Q: The target is the ubiquinol-cytochrome C chaperone from Labrys.

Target sequence: MFGLFRNRARDAQIARLYDQILAQSRDPALFIEGRVPDTVEGRTDMMLLHLFLLMHRLNDEQGEIREIAQGVCDRFFAELDRAMREMGVGDLAVPKKMRKIADIYTGCSSSYGNALHKPDNEELTQVLLRNVYARDEARLPQARALAGYVRRASNALGDASLASLASGSLPFPTPALGESA

Starting nanobody, numbered sequentially along its chain: QVQLVESGGGLVQAGGSLRLSCAASRYFFPFFLQAWFRRAPGKEREFVAAISASGGSTYYADSVKGRFTISRDHAKNTVSLQMNSLRPEDTAVYYCAIGLNPPYPRSELYSPYWGQGTRVTVSA

A model of the two together, with the target as the first chain:
């Protein structure tokens, strides 16, 4: 009974965290004000970015919260696999696409993590310009605004207690990405 | 440029033990599975064991349950496979892999990262 109760509580925590990652990654401000391409690729980039933010926050933690983090990661990629199949990607093509997404996520996570260790946003801006805006220099202002949001989100997650995060309360800030016009 | 380096392979008599290790060049694998696969001469690659990055979940092929133990050293970013009660049919090249956990089957780990392999030979 004790172990079964723990597993059900963990599943609920995982589901809440997953739902919030997904909801935040769909915030219209990212695509309208932030000019993230409103394509399958751009939406995937935002989903991967927000997964990274939580995984990065929890990567050095120990105990039950690490199991919750593992579960969120597993759930995220399982749902992505399911979504591809439901949209008509053939069952034989999904594994190759998922391996590519895994490699993209690993590279992005390394780049975002390295950039966040710097105190300023210059490297983070260039990483986002490359990863999200296809190196389009006309999008430099948007990449800079997005870097500010990413750093605010990272800080908010860092300031949150583990108990609060485990309860399913992700303190993502509003993506205040409007800069001109 | 993720690099996986296996070590610990060799020749051992049946009933003996070996410990394989796999070191990853980067710790920044947020919560992928770490796994061992093997390929015996003339056979397809098969799943042996996997461990979650958290270390809380382990998985084993039926053929190795009770004889092999997978473990992870988080501080050293290494994964080990303790192989006891070895049999001639355990003879294979053993590969370390890191990747996503597909829904099922485990044998189809969505892994972009594989080691070069370490040879294990179990003599009668």
């Amino acid at each position: 009974m004790f172990g079964l109760f723990r597993n059900r509580a963990r599943d609920a925590q995982i589901a809440r965290l997953y739902d919030q990652i997904l909801a935040q990654s769909r915030d219209p401000a990212l695509f309208i004000e932030g000019r993230v391409p409103d394509t399958v690729e751009g939406r995937t980039d935002m989903m991967l970015l927000h997964l990274f933010l939580l995984m990065h926050r929890l990567n050095d933690e120990q105990g039950e919260i690490r199991e919750i983090a593992q579960g969120v990661c597993d759930r995220f990629f399982a749902e992505l696999d399911r979504a591809m199949r439901e949209m008509g990607v053939g069952d034989l093509a999904v594994p190759k696409k998922m391996r590519k997404i895994a490699d993209i996520y690993t590279g992005c996570s390394s780049s975002y993590g390295n950039a966040l260790h710097k105190p300023d946003n210059e490297e983070l801006t260039q990483v986002l310009l490359r990863n999200v805006y296809a190196r389009d220099e006309a999008r430099l202002p948007q990449a800079r605004a997005l870097a500010g949001y990413v750093r605010r989100a990272s800080n908010a997650l860092g300031d949150a207690s583990l108990a609060s995060l485990a309860s399913g309360s992700l303190p993502f800030p509003t993506p205040a990405l409007g800069e001109s016009a | 440029q993720v690099q996986l380096v296996e070590s610990g392979g060799g020749l051992v008599q049946a009933g003996g033990s070996l410990r394989l290790s796999c070191a990853a060049s980067r710790y920044f694998f947020p919560f992928f599975l770490q796994a061992w696969f093997r390929r015996a001469p003339g056979k397809e690659r098969e799943f042996v064991a996997a461990i979650s990055a958290s270390g809380g979940s382990t998985y084993y092929a039926d053929s190795v349950k009770g004889r092999f133990t997978i473990s992870r050293d988080h501080a050293k970013n290494t994964v080990s496979l303790q192989m006891n009660s070895l049999r001639p049919e355990d003879t294979a090249v053993y590969y370390c892999a890191i990747g996503l956990n597909p829904p099922y089957p485990r044998s189809e780990l969505y892994s972009p990262y594989w080691g070069q392999g370490t040879r294990v030979t179990v003599s009668a």

A: All structures and binding changes here are computed predictions, not measurements.

Q: The first design puts serine in place of the binder's Pro30 and Phe31, and isoleucine in place of Leu100. On the target, Pro30 touches Met55 and Tyr105; Phe31 touches Met55, Asn59, Arg66, Ala69, Gln70 and Cys73; and Leu100 touches Phe77 and Ala102. Is predicted binding gained or reduced?

A: Reduced. Ser30 meets the target's Asn59 instead, Ser31 keeps only Met55, Cys73 and a backbone hydrogen bond to Gln70, and Ile100 adds Tyr105. The small, polar serines probably cover this patch poorly, though no mutation is isolated.

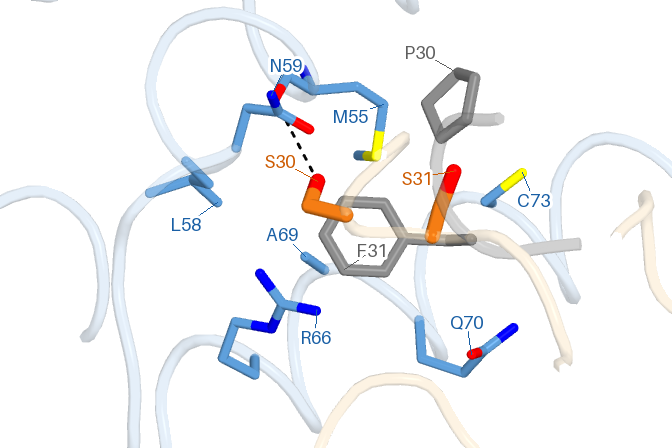
Serines at 30 and 31 near target Met55, Asn59 and Cys73, with old side chains gray, new ones orange and target residues blue. These views use one predicted model apiece and draw its polar contacts as dashes; only those that persist from model to model count as bonds in the text.

Q: Next come leucine in place of Phe31 and glutamate in place of Ser54, which touches the target's Arg66 and hydrogen-bonds to Glu67 and Gln70. Is this likely to harm binding?

A: Yes, likely very harmful. No reliable binding arrangement emerges. Glutamate might repel Glu67, but the leucine could equally be responsible.

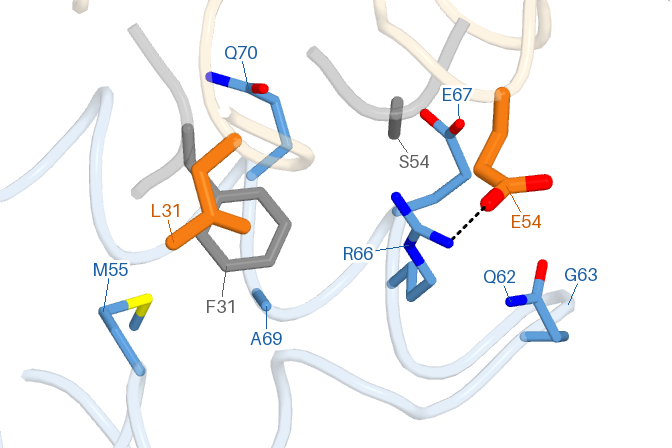
Leucine at 31 and glutamate at 54, with target Met55, Arg66 and Glu67.

Q: Does binding get worse or better with alanine in place of Pro30, methionine in place of Ser54 and alanine in place of Gly55, which grazes the target's Glu67?

A: Much worse, most likely. The binder shifts, and Ala30 makes no lasting contact. Met54 and Ala55 both reach the target's Gln70, but positions 54 and 56 lose their hydrogen bonds to its Glu67, which may explain part of the loss.

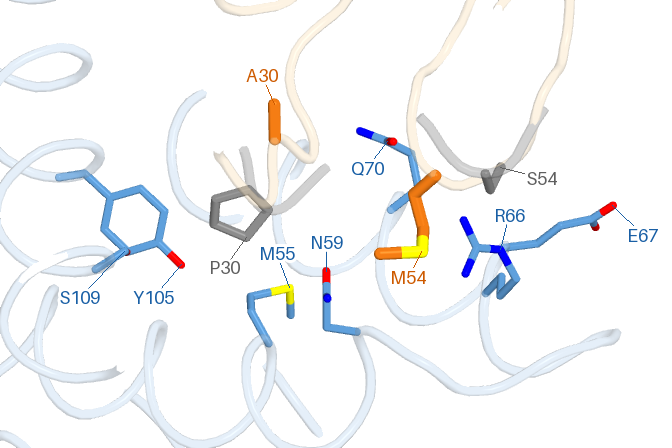
Methionine at 54 and alanine at 30, with target Met55, Glu67 and Gln70.

Q: The binder's Phe28 only brushes the target's Thr106, Ser109 and Ser110. With valine in place of both Phe28 and Phe31, would it hold on more firmly?

A: No, far less firmly, by prediction. Val28 skims the target's Thr106, while Val31 touches only Cys73 and Tyr105. The binder shifts and loses backbone hydrogen bonds to Arg66 and Glu67. Valine may be too small to replace Phe31 here.

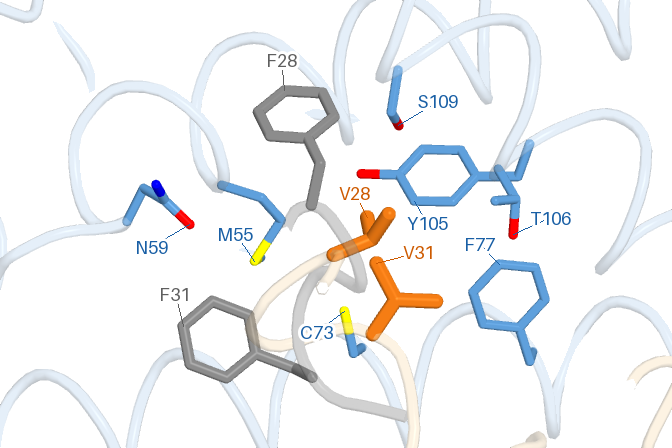
Valines at 28 and 31, with target Cys73, Tyr105 and Thr106.

Q: On the target, Pro103 touches Asp81, Tyr110 hydrogen-bonds to Asp81 and Arg85, and Tyr113 hydrogen-bonds to Asp103. With glutamate in place of Pro103, alanine in place of Tyr110 and isoleucine in place of Tyr113, where does the binder stand against the running best?

A: Far behind in predicted binding, with no dependable placement. Neither alanine nor isoleucine can supply a tyrosine's side-chain hydrogen bonds, and glutamate may repel Asp81. Any of these could contribute.

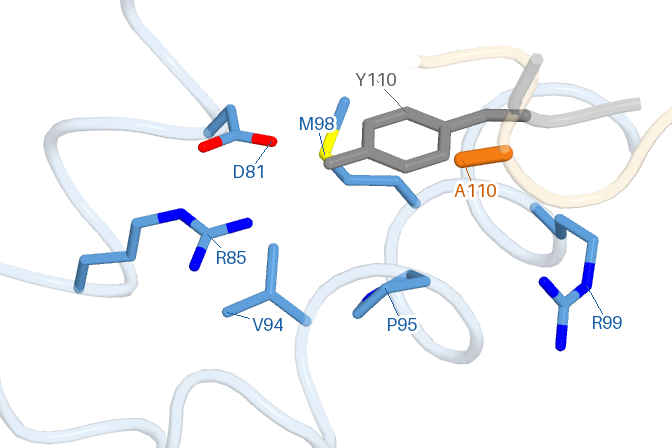
Alanine at 110, laid onto the earlier design's pose, with target Asp81, Arg85 and Met98.

Q: Is binding gained or reduced with just leucine in place of Phe31, the ring lying against the target's Met55, Gln70 and their neighbors?

A: Sharply reduced, in the prediction. Leu31 touches only the target's Cys73 and Tyr105, suggesting that hydrophobicity alone is insufficient and shape matters. The starting design remains the running best.

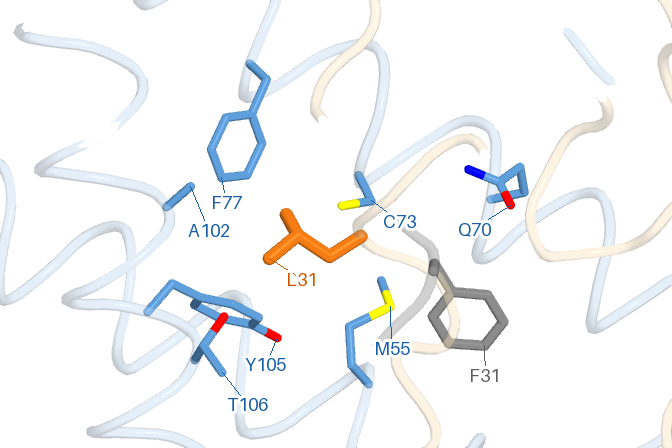
Leucine at 31, with target Met55, Cys73 and Tyr105.

Q: Leu100 rests on the target's Phe77 and Ala102, while the binder's Leu109 has no stable partner. Is isoleucine in place of Leu100, with glutamate in place of Leu109, likely to harm binding?

A: No, likely beneficial, and both mutations are carried forward. Ile100 keeps those contacts and adds the target's Met98. Glu109 meets its Pro95 and makes a backbone hydrogen bond to Arg99. Either mutation, or both, may help by covering more of this helix.

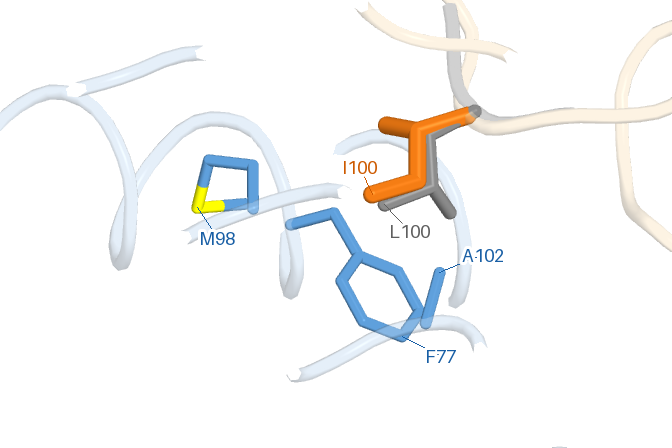
Isoleucine at 100, with target Phe77, Met98 and Ala102.

Q: Does binding get worse or better with leucine back in place of Ile100, and isoleucine in place of Asn101, which hydrogen-bonds to the target's Asp74?

A: Worse, most likely. Leu100 gives up the target's Met98, Ile101 finds no consistent partner, and the binder's Ser54 stops resting against Gln70. Lost packing and the lost polar contact could both matter.

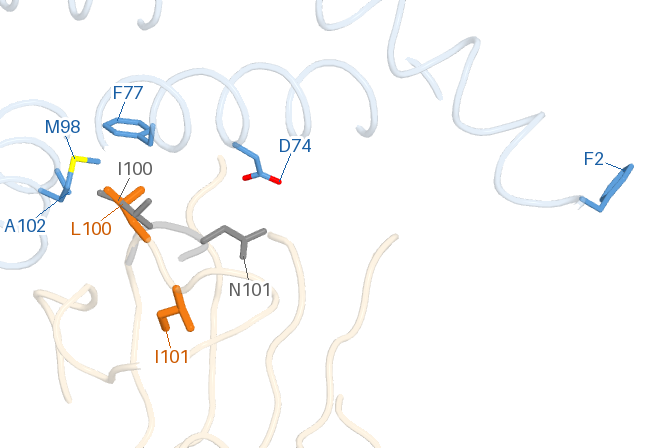
Leucine at 100 and isoleucine at 101, with target Asp74, Phe77 and Met98.

Q: Phe31 still lies against the target's Met55, Ala69 and Cys73. With glutamate in place of Phe31, would the binder hold on more firmly?

A: No, it is expected to hold far less firmly, and it cannot be placed with confidence. Burying a charge against these largely nonpolar side chains is probably costly, even with the target's Arg66 nearby.

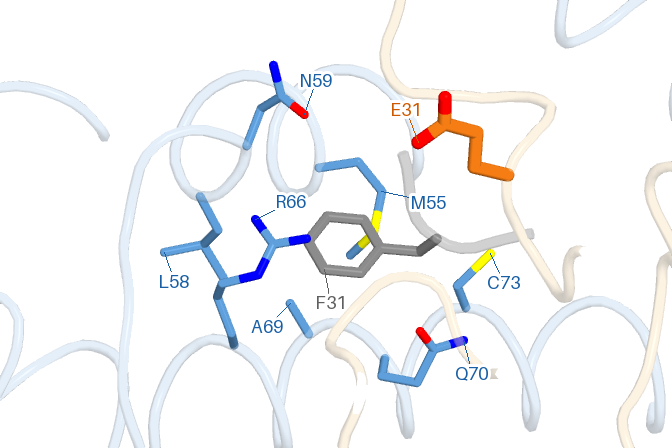
Glutamate at 31, laid onto the earlier design's pose, with target Met55, Arg66 and Cys73.

Q: Phe32 sits against the target's Cys73, Phe77, Ala102 and Tyr105, while the binder's Tyr59 makes no regular contact. Where does lysine in place of Phe32, with valine in place of Tyr59, stand?

A: Far behind the running best in modelled binding. The binder shifts, Lys32 lies near the target's similarly positive Arg66, and Phe29 takes over Met55 and Arg66 from Phe31. Replacing a well-packed ring with a charge is the likelier cause.

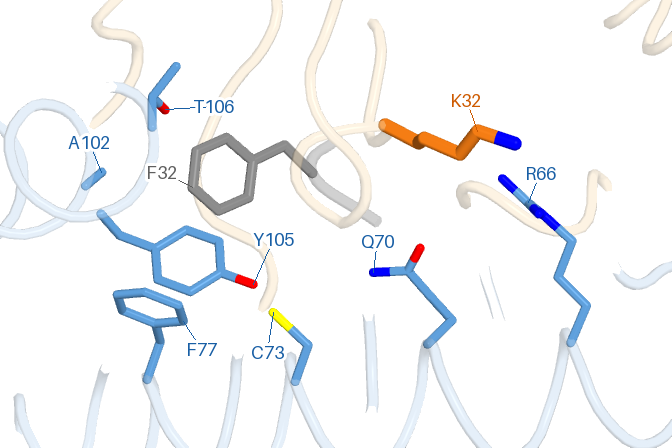
Lysine at 32, with target Arg66, Phe77 and Tyr105.

Q: The binder's Arg106 has no persistent contact with the target. Is binding gained or reduced with glycine in place of Arg106?

A: Greatly reduced, as computed. Gly106 makes no contact either, so direct contacts do not explain it. Elsewhere, Ala53 and Asn101 lose hydrogen bonds to the target's Arg66 and Asp74. Glycine's flexibility may unsettle the binder's CDR3 loop.

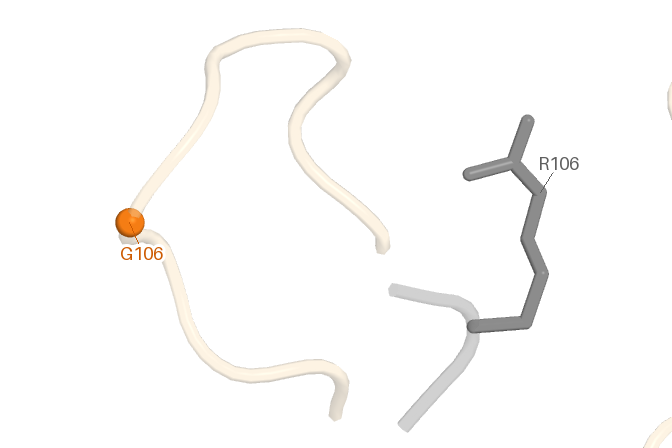
Glycine at 106, with the old binder laid onto the new pose and no target residue close enough to draw.

Q: Is tryptophan in place of that same Arg106 likely to harm binding?

A: No, likely neutral, so arginine stays. Trp106 has no steady partner, and Asn101 again loses the target's Asp74. That loss alone therefore seems not to explain the glycine result. The loop may simply tolerate a large side chain better than none.

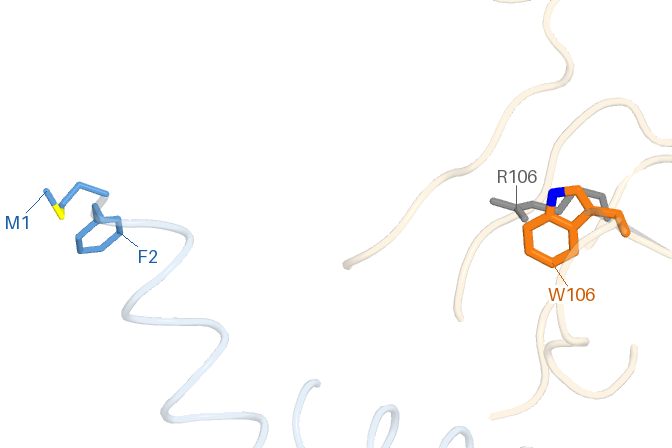
Tryptophan at 106, with target Met1 and Phe2.

Q: Pro112 now only grazes the target's Arg99 and Ala102. Does binding get worse or better with leucine in place of Pro112?

A: Better, most likely, and this becomes the running best. Leu112 settles against the target's Arg99, Ala102 and Asp103. As the only mutation, it earns the credit, probably because its longer side chain reaches a surface that proline scarcely meets.

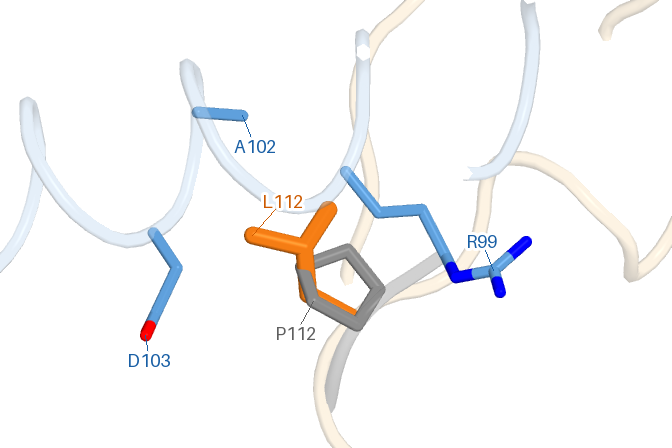
Leucine at 112, with target Arg99, Ala102 and Asp103.

Q: Tyr113 hydrogen-bonds to the target's Asp103 and leans on Thr106. With glutamine in place of Tyr113, would the binder hold on more firmly?

A: No, far less firmly in the prediction, which gives no trustworthy arrangement. Glutamine can form hydrogen bonds too, but presumably lacks the reach and flat packing surface of tyrosine.

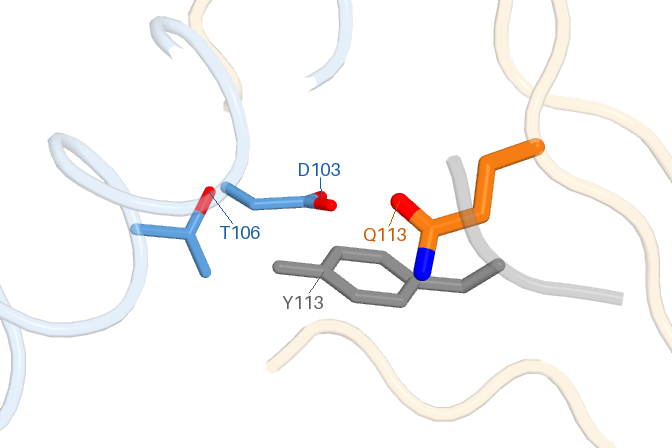
Glutamine at 113, with target Asp103 and Thr106.

Q: On the target, Phe29 skims Asn59, Gly55 skims Glu67, and Gly56 makes a backbone hydrogen bond to Glu67. Where does the binder stand with histidine in place of Phe29, arginine in place of Gly55 and tyrosine in place of Gly56?

A: Far behind the running best in predicted binding. His29 touches the target's Met55 and hydrogen-bonds to Tyr105, Arg55 brushes Gln62, and Tyr56 touches Glu67 without the hydrogen bond. The binder's Ser54 also loses its Arg66 contact and its bond to Gln70. Bulky replacements for the glycines may distort this CDR2 turn.

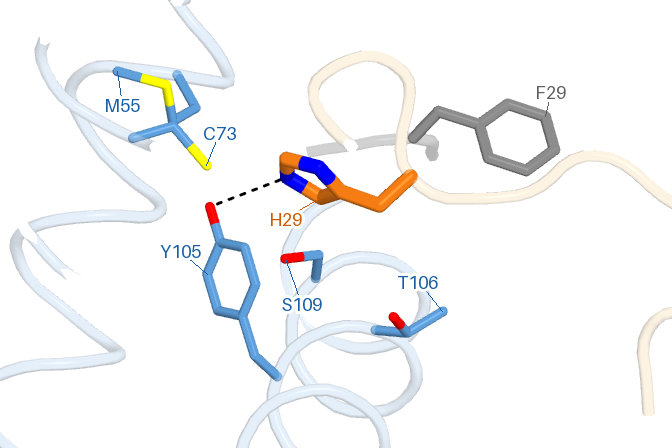
Histidine at 29, with target Met55 and Tyr105.

Q: Phe28 now lies against the target's Phe52, Met55, His56, Asn59 and Ser109. The binder's Phe31 keeps its original contacts, and Pro103 has no steady ones. Is binding gained or reduced with threonine in place of Phe28, isoleucine in place of Phe31 and arginine in place of Pro103?

A: Gained, by prediction, and all three are carried forward. The binder shifts, with Ile31 against the target's Met55, Cys73, Phe77 and Tyr105, keeping the backbone bond to Gln70. Thr28 makes only light contacts, while Phe29 gains the target's Phe52 and His56. Arg103 touches its Ala78, despite the like charge of Arg82 nearby. The gain may come from CDR1 repacking as a whole, so no single mutation can be credited.

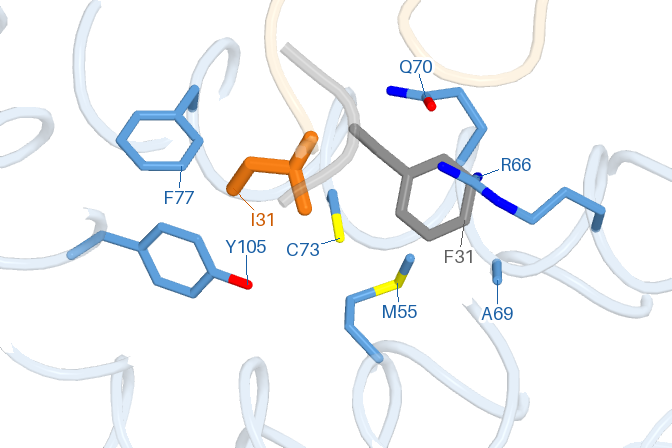
Isoleucine at 31, with target Met55, Cys73, Phe77 and Tyr105.

Q: Pro102 rests on the target's Asp74. Is isoleucine in place of Pro102 likely to harm binding?

A: No, likely neutral, so proline stays. Ile102 touches the target's Asp81 instead. Other changes appear to cancel out, with Ile100, for example, gaining the target's Phe77 but losing Arg99.

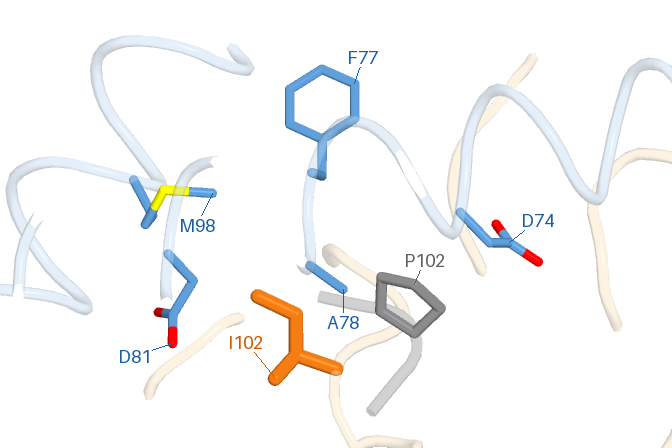
Isoleucine at 102, with target Asp74, Phe77 and Asp81.

Q: Which design is best overall?

A: The one carrying Thr28, Ile31, Ile100, Arg103, Glu109 and Leu112. Its predicted binding is far better than the starting design's, and its interface is modelled with confidence.

Its sequence: QVQLVESGGGLVQAGGSLRLSCAASRYTFPIFLQAWFRRAPGKEREFVAAISASGGSTYYADSVKGRFTISRDHAKNTVSLQMNSLRPEDTAVYYCAIGINPRYPRSEEYSLYWGQGTRVTVSA

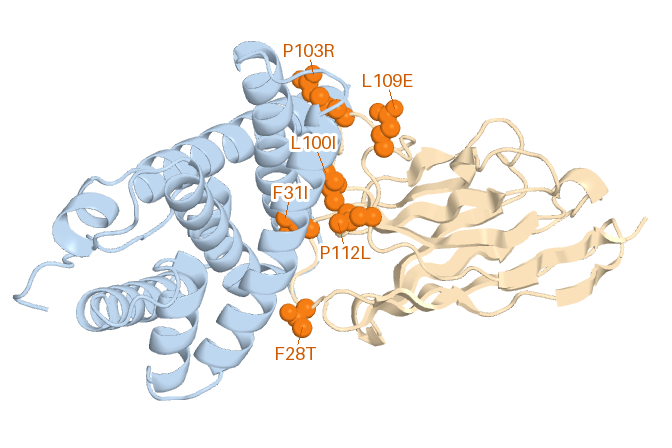
The whole final complex, with the target pale blue, the binder pale orange and side chains that differ from the start as orange spheres.

Q: What does this target want from a binder?

A: The predictions favor hydrophobic CDR1 side chains fitted to the target's helices: Phe29 against Phe52 and His56, position 31 against Met55 and Cys73, and Phe32 against Phe77 and Ala102. The fit at 31 seems to depend on context. Isoleucine serves alongside Thr28 and Arg103, whereas leucine alone falls far short of phenylalanine.

In CDR3, they favor Ile100 and Glu109 together, along with Leu112, covering the target's helix from Pro95 to Ala102. They also favor tyrosines at 110 and 113, which combine packing with hydrogen bonds to the target's Asp81, Arg85 and Asp103. In CDR2, they favor keeping the small Ser54, Gly55 and Gly56 beside the target's Glu67 and Gln70, although these are only ever mutated in combination.

They disfavor charge at binder position 31 and probably 32, bulk in the CDR2 turn, and replacing those tyrosines. They also disfavor glycine at 106, where a residue with no steady target contact may still support the loop that binds.